A nanobody against an amidohydrolase-related protein from Hypsizygus marmoreus

The site on this amidohydrolase-related domain-containing protein from Hypsizygus marmoreus posed a mixed chemical problem. A helix displayed acidic and hydrophobic side chains close together, and the neighbouring loops offered leucines and exposed backbone. A binder had to cover the greasy surface without stranding polar groups away from both water and a partner.

Target sequence: MSVKVCGYLVNEEAVLQHGIQMGLGTDGDMYTRSDTMCDSFIDIMGRAGLLGHARWVGVMVKGELRRCIALGNNDPYDYLPMPSREKIDQLKKVLHIEKEPRWYIYA

Starting nanobody sequence: QVQLQESGGGLVEAGGSLRLSCLGSGLYFSLRLFGWFRQAPGKEREFVASIFYKSINTNYADSVKGRFTISRDNAKNTVYLQMSSLKPEDTAVYYCAGINPKGEFVWGQGTQVTVSS

The two are predicted to dock like this:
Amino acid sequence: MSVKVCGYLVNEEAVLQHGIQMGLGTDGDMYTRSDTMCDSFIDIMGRAGLLGHARWVGVMVKGELRRCIALGNNDPYDYLPMPSREKIDQLKKVLHIEKEPRWYIYA
Amino acid sequence: QVQLQESGGGLVEAGGSLRLSCLGSGLYFSLRLFGWFRQAPGKEREFVASIFYKSINTNYADSVKGRFTISRDNAKNTVYLQMSSLKPEDTAVYYCAGINPKGEFVWGQGTQVTVSS
């Protein structure tokens, strides 16, 4: 049984811009961008009520490694149940996304 | 690994003040966000305040705004919660927490705060 996660693929530029607008960091070299995006991501999860639940993980999409905001999984050794509809809807508002979360293969 | 240990709890009269400390050990610098949470008997754990490791950005629950101040001293691996104008409803076990880059919590063991009328 392959381990899968359910969530949203990360738009890295959008996450970076959110972090800059919230005063959590700056644009710059690869390290600086990554650092800003990390704190931005934590801020986004907090706004959606998903802090401590949602995870930032790697997934495989058409052979490429992508980052995913994982909301749930089917891993029997590290199970993550899907959050409430309310929290999913709040995340959609924070990310300006109308699509439902999808399942991806864990990287 | 990171370990967090709270201190500074105790018994205080309503209107009084307390300062909680949260001392970290291990890979403390790996944590991105620090917070205080509290849990009264029979209630769910609730958010109190948070502060980022690298920035001055703070957040507070509405119930504590203007009365509590979160701060940090990264050189000492310590986060503080200055509580003032304490009320009996602030009585709870207060937990320090940290968030790692993966978004996972690291929890302390808690310190009791009791506010008498």
């Amino acid at each position: 049984m392959s381990v899968k996660v359910c969530g949203y693929l990360v738009n890295e530029e959008a996450v970076l811009q959110h972090g800059i607008q919230m005063g959590l960091g700056t644009d710059g070299d690869m390290y600086t961008r990554s650092d800003t995006m990390c704190d931005s991501f934590i801020d986004i999860m907090g706004r959606a009520g998903l802090l401590g639940h949602a995870r930032w993980v790697g997934v495989m999409v058409k052979g490429e490694l992508r980052r995913c905001i994982a909301l749930g999984n089917n891993d029997p050794y590290d199970y993550l149940p899907m959050p409430s509809r309310e929290k999913i809807d709040q995340l959609k508002k924070v990310l300006h996304i109308e699509k439902e979360p999808r399942w991806y293969i864990y990287a | 690994q990171v370990q967090l240990q709270e201190s500074g709890g105790g018994l205080v009269e309503a209107g009084g003040s307390l300062r909680l400390s949260c001392l970290g050990s291990g890979l403390y610098f790996s944590l991105r966000l620090f917070g205080w949470f509290r849990q009264a008997p029979g209630k769910e754990r609730e958010f109190v305040a948070s502060i980022f490791y690298k920035s001055i950005n703070t957040n507070y629950a509405d119930s504590v705004k203007g009365r509590f101040t979160i701060s940090r001293d990264n050189a000492k691996n310590t986060v503080y919660l200055q509580m003032s104008s304490l009320k009996p409803e602030d009585t709870a076990v207060y937990y320090c927490a940290g968030i790692n880059p993966k978004g996972e919590f690291v929890w302390g063991q808690g310190t009791q705060v009791t506010v008498s009328s």

All structures and outcomes described here came from computational predictions of the interface, and none was measured. Residues are numbered sequentially along each chain, not by an antibody scheme. Each design was made from the best one so far, the incumbent, and compared with it.

In the starting model, the binder's CDR1 used Arg32 to pair with the target's Asp35 and Asp39, and Leu33 to touch Ile42. From CDR2, Phe52 lay across the target's Leu24, Asp39, Ile42 and Asp43, Lys54 paired with Asp35, and Asn57 reached Met22 and Leu24. From CDR3, Ile99 met the target's Ile42 and Leu51, and Phe105 met Leu51 and Gly52.

When the binder's phenylalanine 105 was swapped to leucine, its predicted grip on the target stayed about the same. The smaller side chain kept the target's Gly52 but let go of Leu51. The binder's Lys102 gained a backbone hydrogen bond with the target's Trp56, which may have offset the loss.

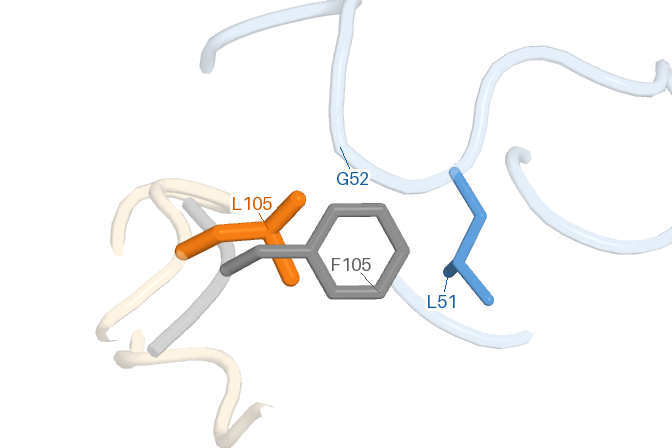
Phenylalanine 105 to leucine beside the target's Leu51 and Gly52, with the old side chain in gray, the new one in orange and target residues in blue. Dashes in these pictures mark polar contacts in a single prediction; the discussion ignores those that don't recur across predictions.

With arginine 32 to asparagine and phenylalanine 105 to histidine introduced together, the predicted verdict was a large impairment. No reliable binding arrangement emerged. Asparagine lacked the charge that had paired with the target's aspartates, and histidine was a more polar neighbour for Leu51, but the two effects could not be separated.

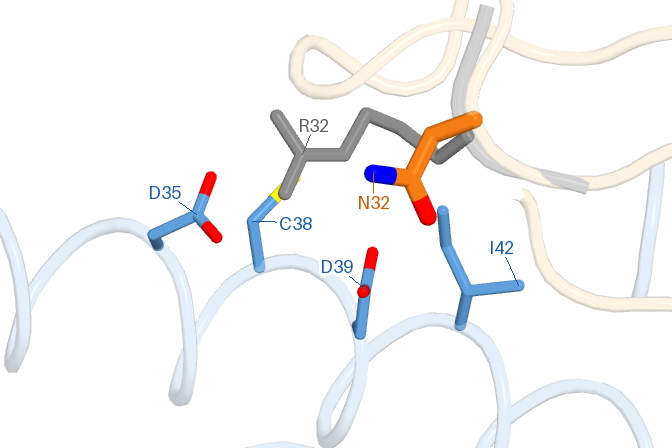
Arginine 32 to asparagine, laid onto the earlier design's pose, with the target's Asp35, Cys38, Asp39 and Ile42.

The predicted affinity conferred by arginine 32 to lysine trailed that of the incumbent, and the binder's placement became uncertain. Arginine had bridged the target's Asp35 and Asp39, hydrogen-bonded to the Asp35 backbone and leaned on Cys38 and Ile42. Lysine kept the charge, so the broad guanidinium group, which donates hydrogen bonds in several directions, probably mattered too.

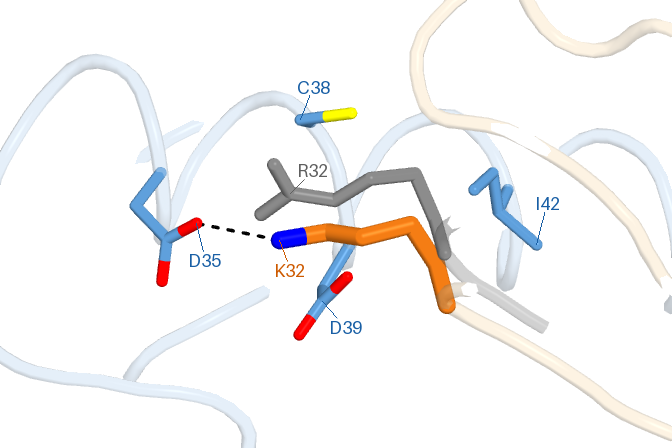
Arginine 32 to lysine, with the target's Asp35, Cys38, Asp39 and Ile42.

Modeling suggested that, upon swapping phenylalanine 105 to tyrosine, the binder roughly retained its affinity. Like leucine, tyrosine touched the target's Gly52 but not Leu51, and the bond between the binder's Lys102 and the target's Trp56 appeared again. The binder's Glu104 also came near the target's Asp78, a potentially repulsive pairing.

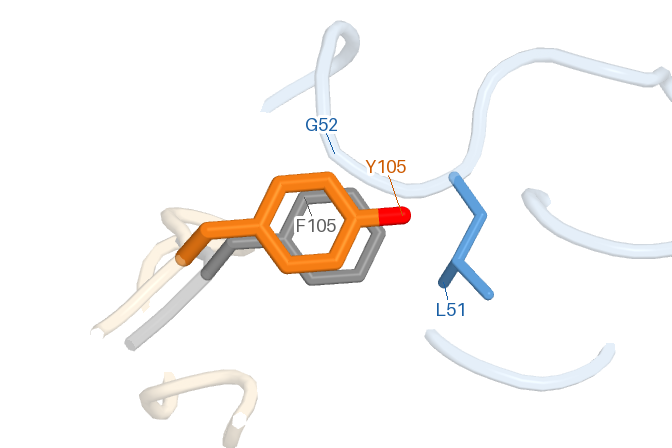
Phenylalanine 105 to tyrosine, with the target's Leu51 and Gly52.

Swapped into the incumbent, leucine 33 to asparagine impaired predicted binding. Leucine had rested against the target's Ile42, whereas the variant could not be placed with confidence. An amide of similar size was presumably a poor partner for that hydrocarbon surface.

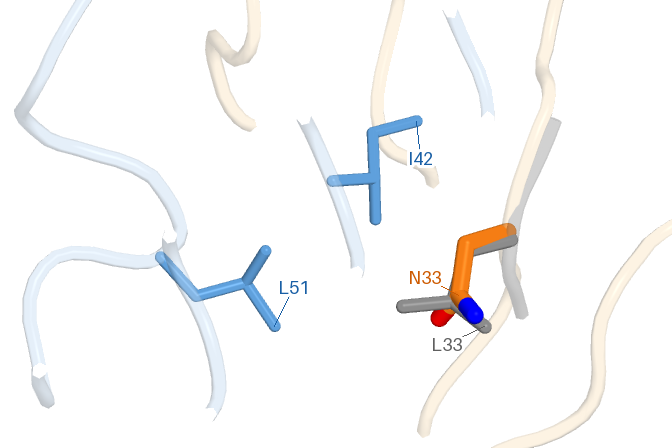
Leucine 33 to asparagine, with the target's Ile42 and Leu51.

With leucine 33 to isoleucine and proline 101 to leucine, the binder's modelled hold loosened greatly, leaving no dependable complex. Leu33 had contacted the target's Ile42, while Pro101 had only grazed Cys38 and Trp56. Either altered branching in CDR1 or the loss of proline's rigidity in CDR3 could have been responsible.

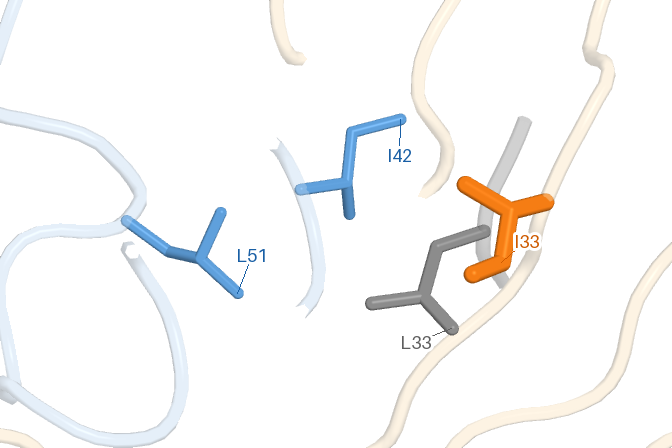
Leucine 33 to isoleucine in the double swap, with the target's Ile42 and Leu51.

When phenylalanine 105 was swapped to methionine, predicted binding strengthened. Methionine kept contact with both Leu51 and Gly52 of the target, and the binder's Lys102 bonded to the Trp56 backbone. Leucine and tyrosine had allowed that bond too, but at the expense of Leu51, so the flexible methionine may have won by accommodating both. This design became the incumbent.

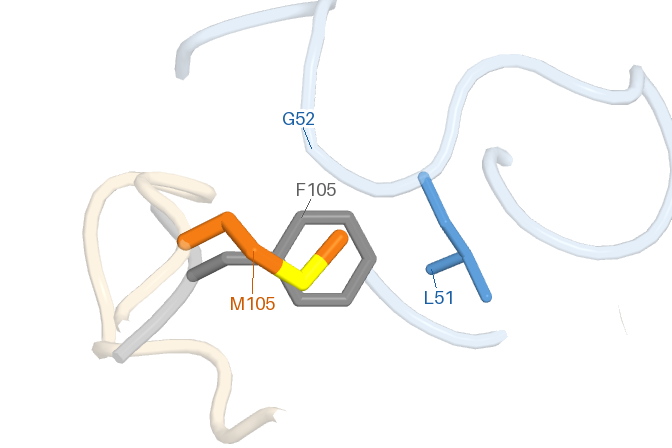
Phenylalanine 105 to methionine, with the target's Leu51 and Gly52.

With leucine 33 to isoleucine introduced alone, the computed verdict was a severe impairment. In the incumbent, Leu33 touched both Ile42 and Leu51 of the target, but its isomer gave no trustworthy arrangement. Hydrophobicity was evidently not enough, and branching next to the backbone may have spoiled the fit. This swap could therefore have accounted for the earlier loss without any help from position 101.

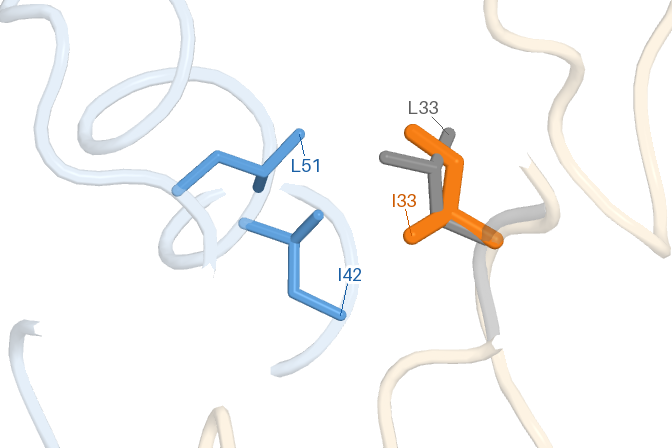
Leucine 33 to isoleucine as a single swap, with the target's Ile42 and Leu51.

The expected affinity conferred by isoleucine 99 to leucine fell short of the incumbent's. Both side chains met the target's Ile42 and Leu51, so the contacts did not explain the difference.

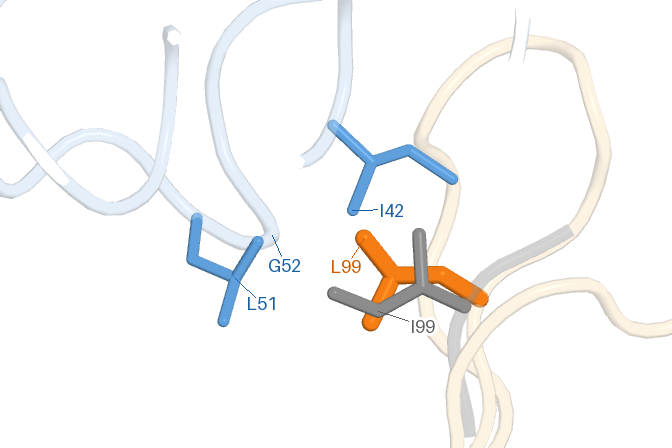
Isoleucine 99 to leucine, with the target's Ile42, Leu51 and Gly52.

Modeling suggested that, upon swapping leucine 33 to phenylalanine and isoleucine 99 to valine, the binder lost affinity. Both positions still reached the target's Ile42 and Leu51, although the binder's Lys54 no longer nestled against Asp35. Trading bulk between the two positions preserved their partners but perhaps not the fit, and neither swap could be singled out.

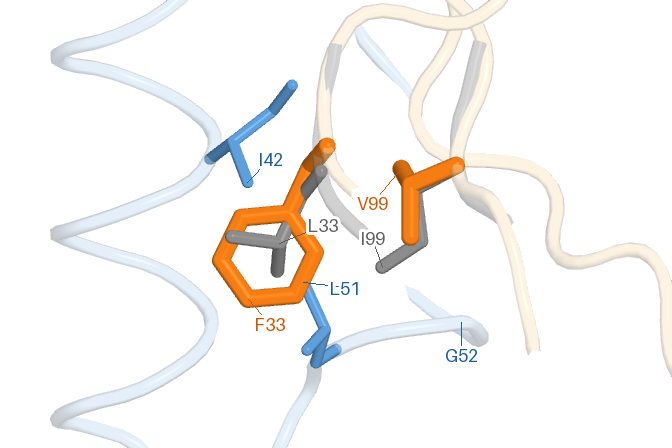
Leucine 33 to phenylalanine and isoleucine 99 to valine, with the target's Ile42, Leu51 and Gly52.

Swapped into the incumbent, glycine 103 to asparagine greatly boosted predicted binding. Glycine had only brushed the target's Phe41, Gly52 and Ala54. Asparagine settled against Phe41, Met45 and Leu51 and hydrogen-bonded to the backbone of Leu50, Gly52 and Ala54, with its own backbone also bonding to Gly52. A small amide can both donate and accept hydrogen bonds, which likely suited this loop. The gain came despite the binder losing its Lys102 bond to Trp56 and the close fit of Lys54 against Asp35. This design became the incumbent, carrying Met105 with it.

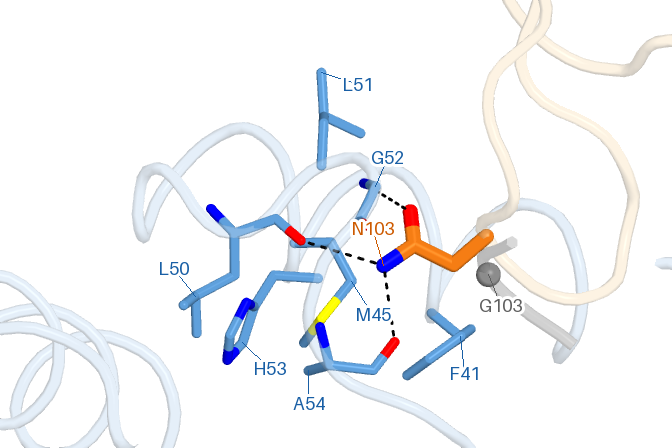
Glycine 103 to asparagine, with the target's Phe41, Met45 and the loop from Leu50 to Ala54.

With arginine 32 to methionine and serine 55 to asparagine, the predicted hold loosened sharply, and the binder found no convincing position. Methionine offered length but could not form salt bridges with the target's Asp35 and Asp39. Ser55 had merely skimmed the target's Gly23 and Leu24, making arginine the likelier loss, though the pair left this unproven.

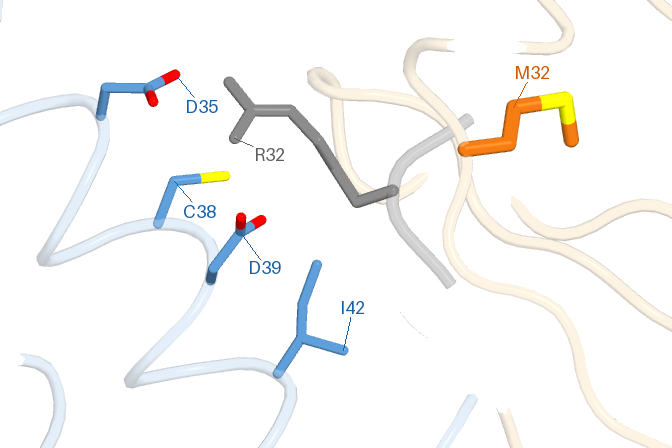
Arginine 32 to methionine, laid onto the earlier design's pose, with the target's Asp35, Cys38, Asp39 and Ile42.

When asparagine 103 was swapped to tyrosine, predicted binding weakened greatly. The ring lay against the target's Cys38, Phe41, Ile42 and Trp56, but the hydrogen bonds to the loop vanished, and the binder's Pro101 lost contact with Cys38. Together with the glycine result, this suggested that the position rewarded bonding to the backbone more than simply filling space.

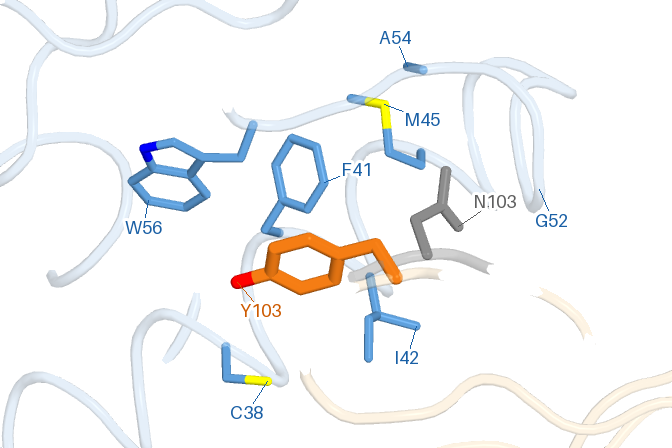
Asparagine 103 to tyrosine, with target residues including Cys38, Phe41, Ile42 and Trp56.

With arginine 32 to glutamate introduced, the modelled verdict was a large impairment, and no credible complex formed. The swap put a negative charge where a positive one had joined the target's Asp35 and Asp39, presumably turning attraction into repulsion.

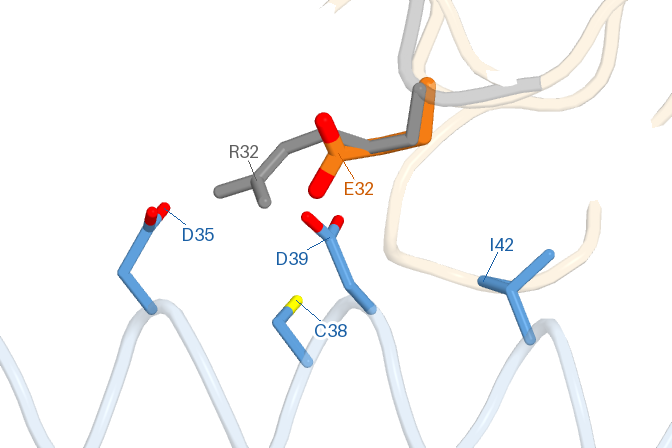
Arginine 32 to glutamate, with the target's Asp35, Cys38, Asp39 and Ile42.

The predicted affinity conferred by arginine 32 to leucine was below the incumbent's. Leucine kept the target's Cys38 but gave up Ile42 and the salt bridges. Elsewhere, the binder's Lys54 paired with the target's Asp39 and its Asn103 reached Ile42, which may have cushioned the loss.

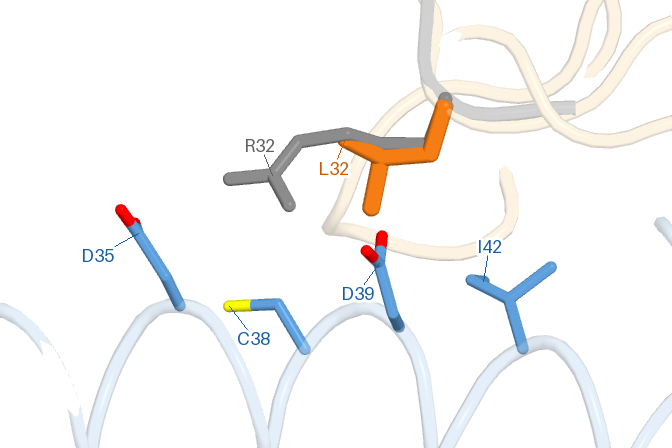
Arginine 32 to leucine, with the target's Asp35, Cys38, Asp39 and Ile42.

Modeling suggested that, upon swapping arginine 32 to asparagine and asparagine 57 to glycine, the binder lost much of its affinity. Asn32 managed only a hydrogen bond to the target's Asp39. Gly57 made no lasting contact, whereas asparagine had bonded to the target's Met22 backbone and touched Leu24. The binder's Asn103 again reached Ile42, but both swapped sites had been depleted, and their shares of the loss were unknown.

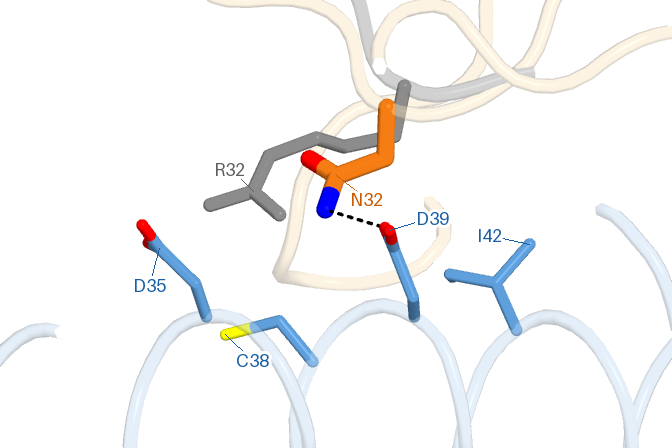
Arginine 32 to asparagine, with the target's Asp35, Cys38, Asp39 and Ile42.

Swapped into the incumbent together, asparagine 57 to valine and isoleucine 99 to valine boosted predicted binding. Val57 gave up the bond to the target's Met22 but stayed against Leu24, a natural partner for a nonpolar side chain. Val99 touched the target's Ile42 and Leu51, whereas Ile99 in this incumbent had reached only Ile42. Neither swap was tested alone, and Val99 had earlier belonged to a losing pair, so the credit stayed with the combination. Both were carried into the new incumbent.

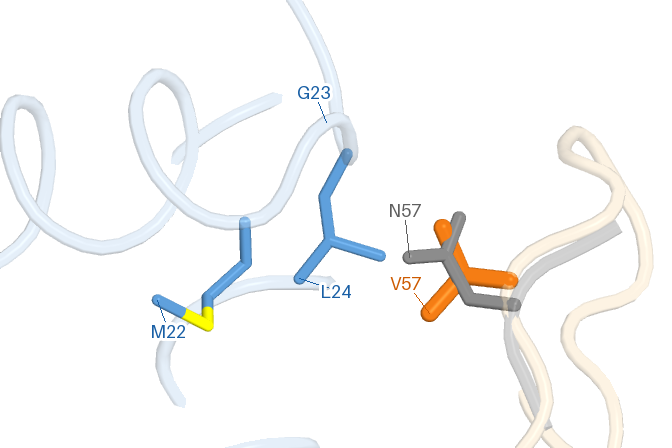
Asparagine 57 to valine, with the target's Met22, Gly23 and Leu24.

With leucine 33 to proline and phenylalanine 52 to leucine, the computed hold loosened greatly. Pro33 lost steady contact with the target's Ile42 and Leu51, while Leu52 kept Leu24, Asp39 and Ile42 but not Asp43. The binder shifted: its Phe34 reached the target's Leu51, but Arg32 and Pro101 left Cys38, and Val57 left Leu24. Proline's constrained backbone, the missing aromatic ring or both may have unseated it.

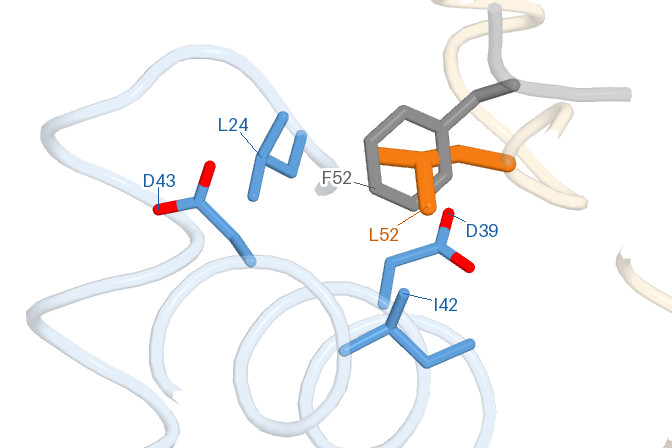
Phenylalanine 52 to leucine, with the target's Leu24, Asp39, Ile42 and Asp43.

The best design overall carried asparagine 57 to valine, isoleucine 99 to valine, glycine 103 to asparagine and phenylalanine 105 to methionine. It was predicted to bind far better than the start, and its interface was modelled with confidence.

Final nanobody sequence: QVQLQESGGGLVEAGGSLRLSCLGSGLYFSLRLFGWFRQAPGKEREFVASIFYKSIVTNYADSVKGRFTISRDNAKNTVYLQMSSLKPEDTAVYYCAGVNPKNEMVWGQGTQVTVSS

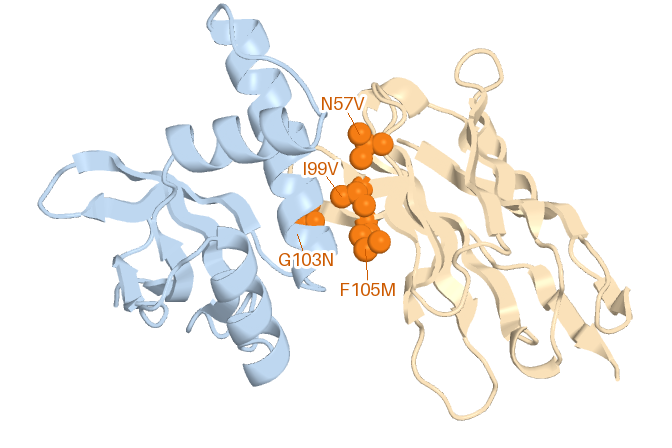
The whole final complex, with the target in pale blue, the binder in pale orange and the side chains that differ from the start as orange spheres.

The predictions favored a binder that met each part of the site with matching chemistry. The target's Asp35 and Asp39 called for arginine at binder position 32, with Lys54 alongside. The target's loop from Leu50 to Ala54 called for a compact hydrogen-bonding side chain, supplied by Asn103. The hydrophobic patch at the target's Ile42 and Leu51 was best served by the binder's Leu33 and Val99, with a flexible Met105 over Leu51 and Gly52. Toward the target's Leu24, the favored design kept the broad ring of Phe52 and used a small nonpolar Val57, although neither these nor Val99 was tested in isolation.

The predictions argued against replacing Arg32, even with lysine and especially with an acid, and against glycine or a bulky tyrosine at position 103. They also disfavored asparagine or isoleucine at position 33 and leucine at position 99, suggesting that the hydrophobic patch needed side chains of a particular shape as well as greasy ones.